Scientist: The target is a bacterial STAS/SEC14 domain-containing protein.

Target sequence: MKKDISKITILDNEFVAIWYYPDKKIVHHQFHKFLHGKVLREALSEGTKALQKYGAHKWLSDDRENSAIPKDDQEWSDTNWFPQTKAAGWKYWAIVQPESVIGQLNITRIARKRVEQGVITKFFSDPEEAMAWLEGQPDD

Starting minibinder: MLKKLYKEFKELVKEYLDYLTDGQKEYYFNALNIFEKMIGDDSEPTVEYFMKVIDELYDVIAKRQQ

Colleague: All structures and changes in binding here are computed predictions, with no measurement to confirm them.

Scientist: What happens with F35A, P45E and Y58I together?

Colleague: They are predicted to strengthen binding, and this variant becomes the parent, the design we build on. Of these binder positions, only 58, in helix 3, steadily touches the target. Tyrosine lies against target loop residues F34, S67 and A68; isoleucine keeps F34 and A68 and trades S67 for I69 and P70. A compact hydrophobic side chain may suit that largely nonpolar patch, though the three replacements share the credit. Elsewhere, binder M51 gains contact with target R109, while binder D59 loses contact with P70.

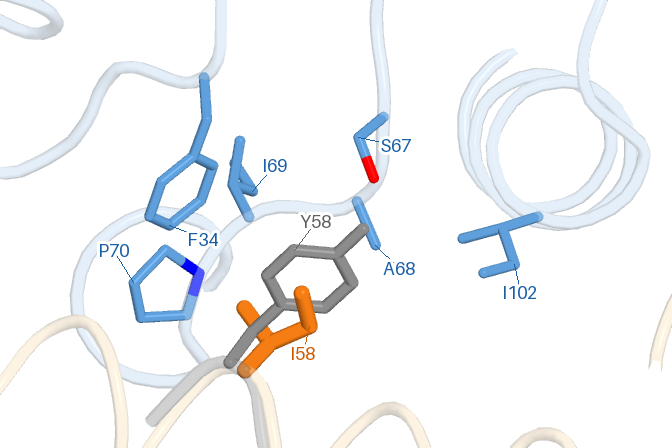
Y58I beside target F34, S67, A68, I69, P70 and I102, with the old side chain gray, the new one orange and target residues blue. Here and below, any dashes link polar atoms that lie close in one sampled model; the text goes by what most predictions agree on, which may be fewer bonds.

Scientist: How about E8W, in helix 1?

Colleague: It ranks far worse. Binder E8 nestles against target S100, V101 and I102 and hydrogen-bonds to the backbone of the latter two. With tryptophan, no reliable bound arrangement emerges. A carboxylate suits exposed backbone NH groups near the start of a helix, and a bulky indole presumably cannot fill that role.

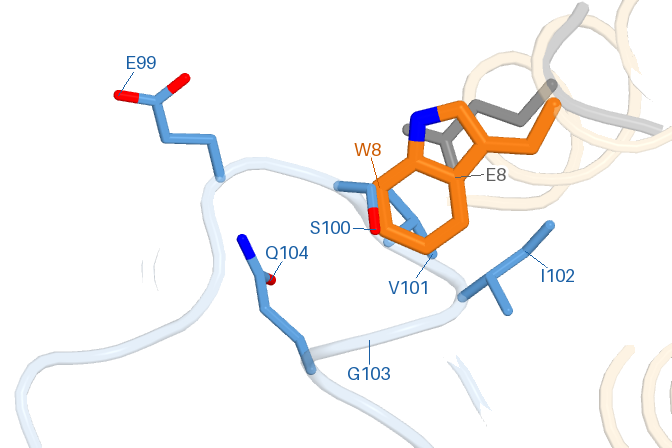
E8W overlaid on the parent's pose, with target residues E99 through Q104.

Scientist: And A35F, V53P and A62G?

Colleague: The modelled interaction gets much weaker. Binder A62 sits against target H36 and P70, whereas glycine only grazes them and F34. Binder I61 picks up F34, but M51 loses R109. Positions 35 and 53 make no lasting target contact before or after. Proline and glycine both tend to destabilize helices, so helix 3 may suffer, but the individual effects cannot be separated.

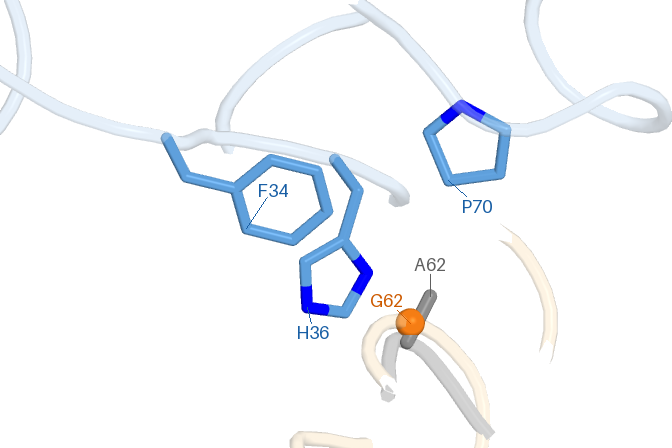
A62G with target F34, H36 and P70.

Scientist: What do K4Q, V53A and D59S do?

Colleague: The prediction is essentially unchanged, so the parent stays. In helix 1, glutamine touches target V101 as lysine does. In helix 3, serine preserves the aspartate's hydrogen bond to the backbone of target K71, and position 53 remains off the interface. Binder M51 loses R109 and I58 loses I69, with no evident net cost.

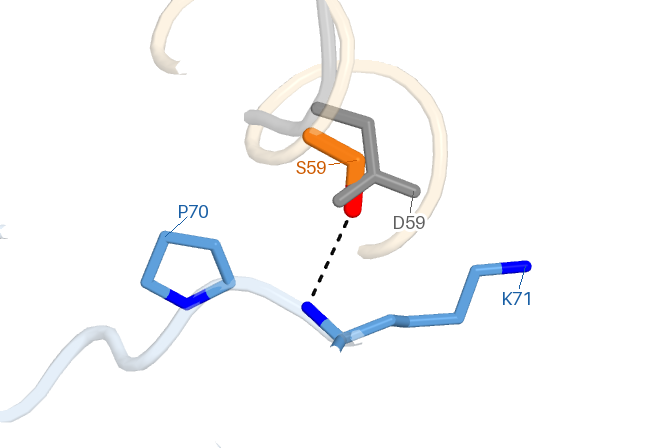
D59S with target P70 and K71.

Scientist: Suppose K4Q and D59S come with T21N instead.

Colleague: That also ranks about level with the parent. The V101 contact and K71 hydrogen bond persist, and binder loop position 21 has no steady target contact with either residue. A salt bridge appears between binder E44 and target R112, but the variant is not carried forward.

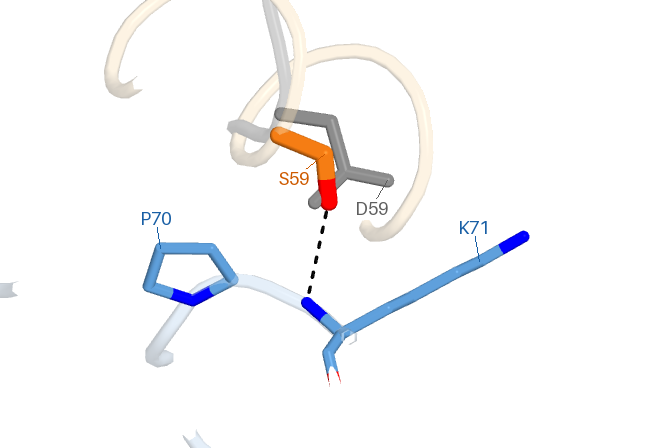
D59S in this variant, alongside target P70 and K71.

Scientist: What about V53A alone?

Colleague: It comes out ahead in the prediction and becomes the parent. Neither side chain steadily touches the target, so contacts do not explain the gain. Alanine favors helices more than valine does and might stabilize helix 3, although no benefit shows when it accompanies K4Q and D59S.

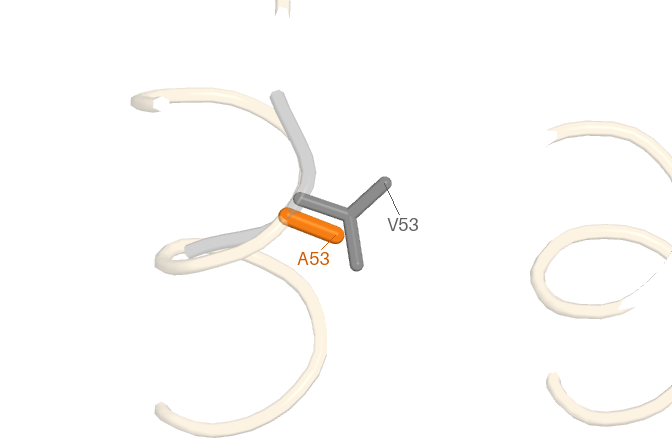
V53A, with no target residue close enough to be drawn.

Scientist: How does D59N fare?

Colleague: It is expected to be a weaker binder. In this parent, D59 rests against target P70 and hydrogen-bonds to the K71 backbone. Asparagine only brushes P70, K71 and D72, and binder I58 loses A68 and I69. Since neutral serine can keep that bond in earlier variants, the lost hydrogen bond and looser packing seem a likelier explanation than charge alone.

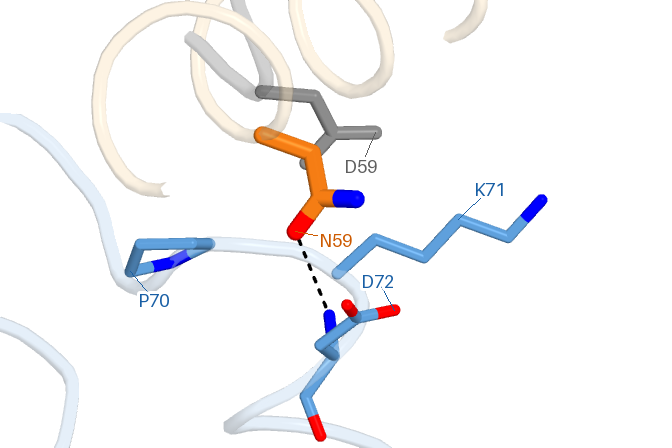
D59N with target P70, K71 and D72.

Scientist: Take L5W, E8V and I58Y together.

Colleague: That variant falls far behind in the prediction, with no dependable docking to inspect. In the parent, binder L5 in helix 1 lies against target V101 and L105, E8 bonds to the target backbone, and I58 covers the loop patch. Valine cannot make E8's side-chain hydrogen bonds, and tryptophan may crowd L5's site. Tyrosine at 58 docks in the starting design, so it is unlikely to explain this alone.

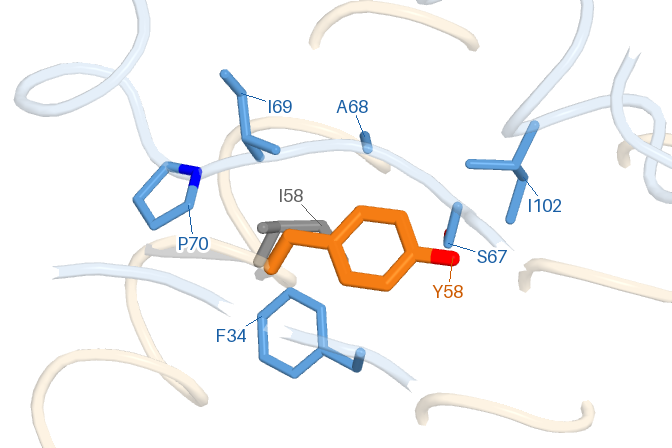
I58Y overlaid on the parent's pose, with target F34, S67, A68, I69, P70 and I102.

Scientist: And A35F, V47I and D59S?

Colleague: These are predicted to weaken binding. Position 35, in helix 2, stays off the interface, and isoleucine at 47, in helix 3, touches target L105 just as valine does. This time serine at 59 loses the K71 hydrogen bond and only skims P70 and K71. That may contribute, as may restoring the large phenylalanine, but neither is isolated.

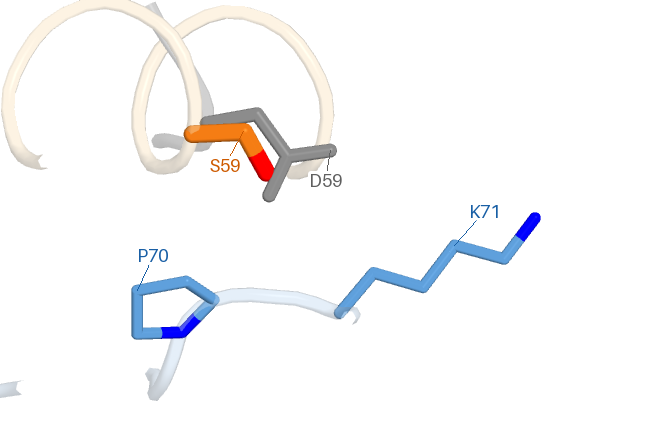
D59S from this combination, with target P70 and K71.

Scientist: What is the result of L5Y, M51S and Q65N?

Colleague: It ranks much worse, and no convincing complex forms in the model. The parent's L5 and M51 both lean on target L105, also reaching V101 and R109 respectively, while Q65 hydrogen-bonds to target H36. Tyrosine adds bulk and a hydroxyl, serine removes most of a hydrophobic side chain, and asparagine shortens the reach toward H36. Any of these could matter.

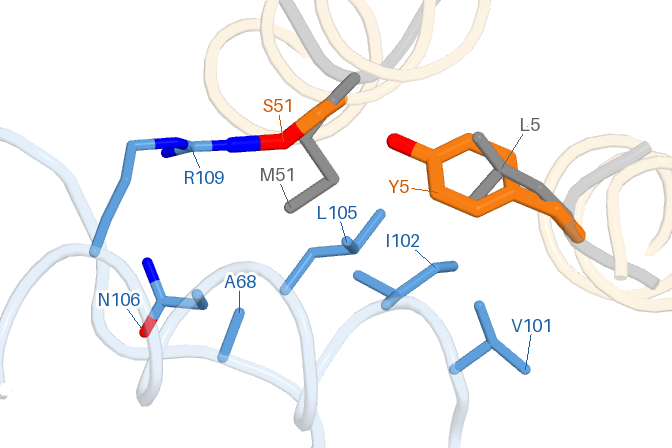
L5Y and M51S with target A68, V101, I102, L105, N106 and R109.

Scientist: How about K3R?

Colleague: The modelled interaction is about the same, and the parent stands. This helix 1 position keeps its positive charge, and neither residue makes a sustained target contact.

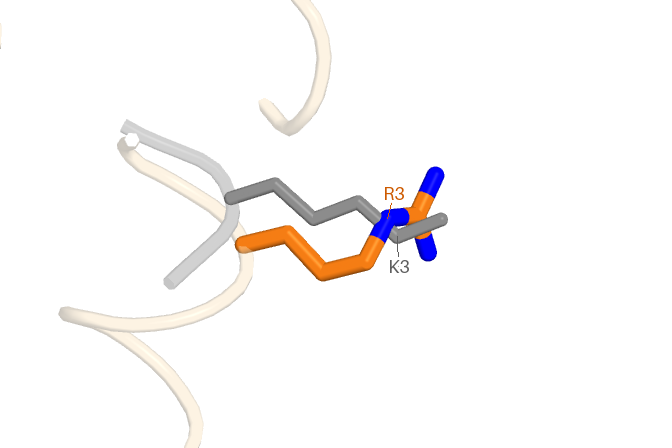
K3R, with no target residue near enough to show.

Scientist: And its neighbor, L2M?

Colleague: It makes no appreciable difference to the prediction, so leucine stays. One hydrophobic side chain replaces another, and neither engages the target steadily.

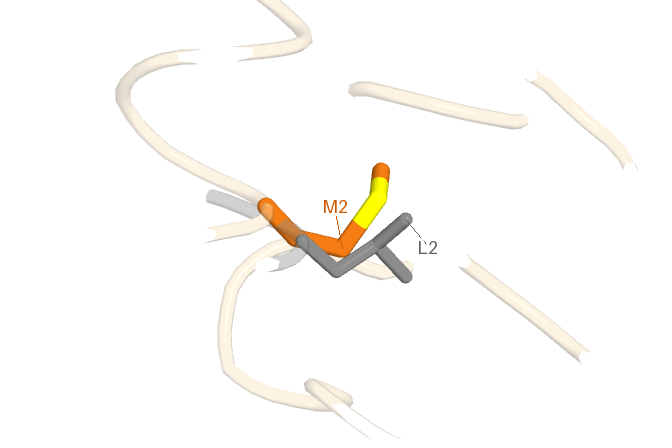
L2M, without any target residue in drawing range.

Scientist: What do E8D, M51Y and A62N give?

Colleague: A far weaker binder is expected, and its placement on the target is uncertain. Aspartate keeps E8's charge but may be too short to reach the V101 and I102 backbone. Tyrosine puts a rigid ring where flexible M51 meets target L105 and R109, and asparagine adds polar bulk where A62 meets H36 and P70. The blame cannot be assigned to one replacement.

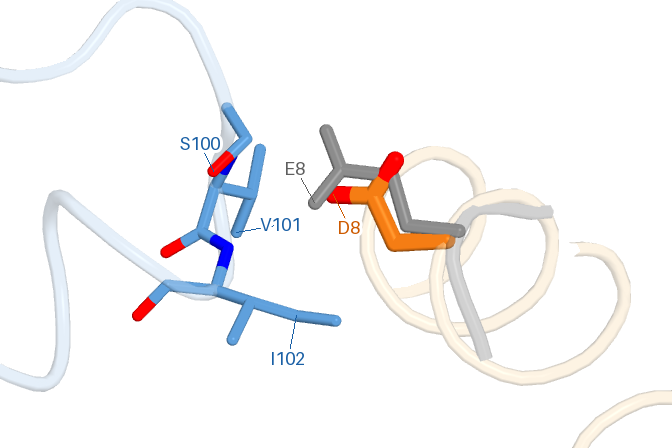
E8D overlaid on the parent's pose, with target S100, V101 and I102.

Scientist: What about K4Q, V47I and V60I?

Colleague: This variant ranks better and takes over as the parent. Binder Q4 still touches target V101, I47 still touches L105, and position 60 in helix 3 has no steady contact either way. With the same partners, the contacts offer no clear explanation. The larger isoleucines might improve packing, but K4Q and V47I also appear in variants that bring no gain, and V60I is never seen alone.

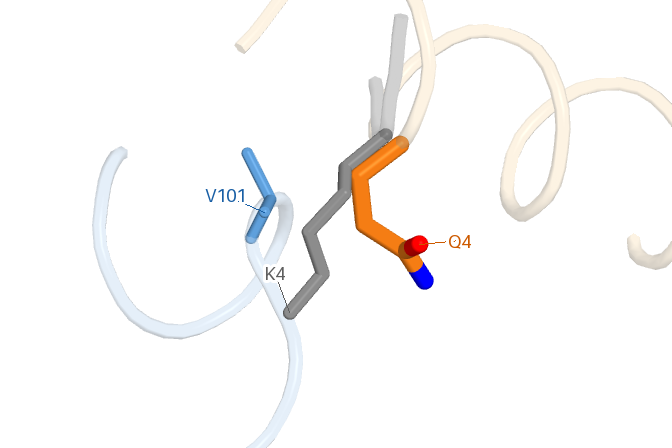
K4Q beside target V101.

Scientist: How does E15K do?

Colleague: It comes out roughly even in the prediction and is not kept. This helix 1 position has no stable contact with the target in either form, which may be why reversing its charge matters so little.

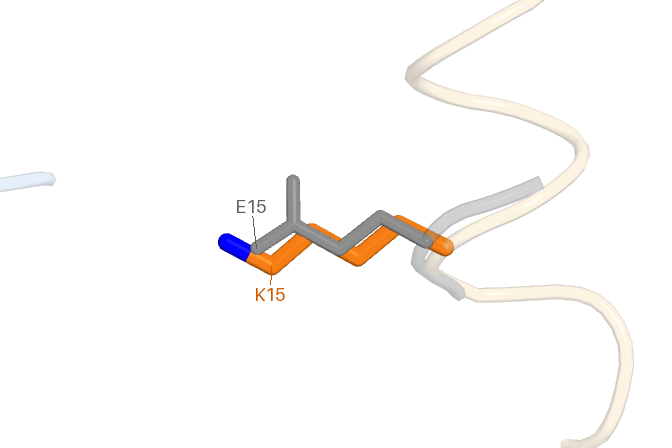
E15K, with no target residue close enough to appear.

Scientist: And M1T?

Colleague: That is predicted to weaken binding greatly. Methionine, in the loop at the binder's N-terminus, lies against target V101, while threonine holds no steady contact. The long, flexible side chain probably covers hydrophobic surface that a short, polar one cannot reach.

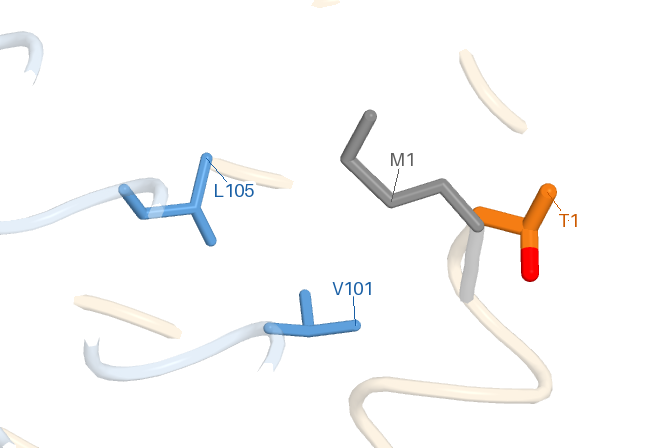
M1T with target V101 and L105.

Scientist: What happens with E8H?

Colleague: The modelled interaction gets far weaker, with no trustworthy bound position. Histidine can form hydrogen bonds, but it lacks glutamate's negative charge and shape, so it probably cannot reproduce the bonds to the V101 and I102 backbone or the fit against S100.

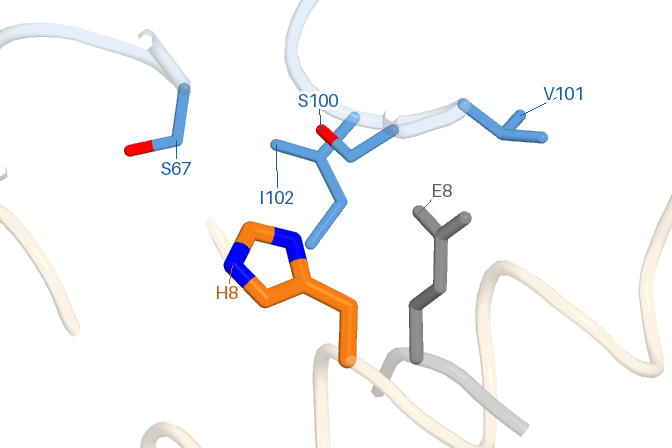
E8H with target S67, S100, V101 and I102.

Scientist: Which design is best overall?

Colleague: The current parent, which carries K4Q, F35A, P45E, V47I, V53A, Y58I and V60I. It ranks far better than the start, and its interface is predicted with confidence.

Final sequence: MLKQLYKEFKELVKEYLDYLTDGQKEYYFNALNIAEKMIGDDSEETIEYFMKAIDELIDIIAKRQQ

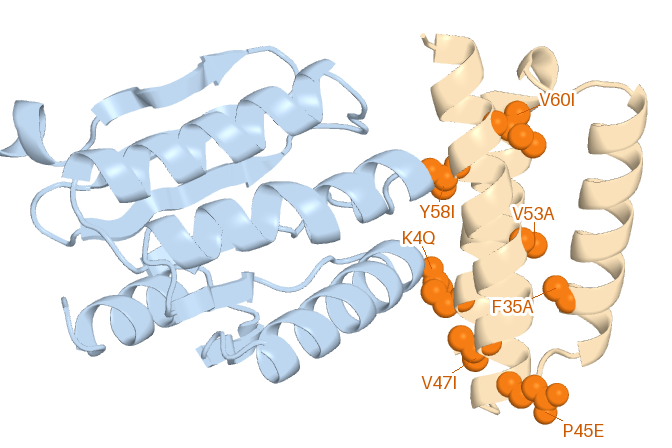
The final complex, with the target pale blue, the binder pale orange and side chains that differ from the start as orange spheres.

Scientist: So what does this target want from a binder?

Colleague: The predictions favor glutamate at binder position 8, bonding to the backbone of target V101 and I102. Around it, they favor nonaromatic hydrophobic side chains on the target helix: M1 on V101, L5 on V101, I102 and L105, I47 and M51 on L105, and I54 on I102. Binder D55 forms a salt bridge with target R109, though it is never varied.

At the target's loops, the favored design sets I58 against F34, A68, I69 and P70, and small A62 against H36 and P70. Binder D59 hydrogen-bonds to the K71 backbone, and Q65 to H36. Away from the interface, alanine is preferred to valine at 53, while the replacements at 2, 3 and 15 matter little.

The clearest things to avoid in these predictions are tryptophan or histidine at 8, threonine at 1 and asparagine at 59. Aromatic rings at 5 or 51, serine at 51, and proline or glycine in helix 3 also look unfavorable, though that evidence comes only from combined replacements.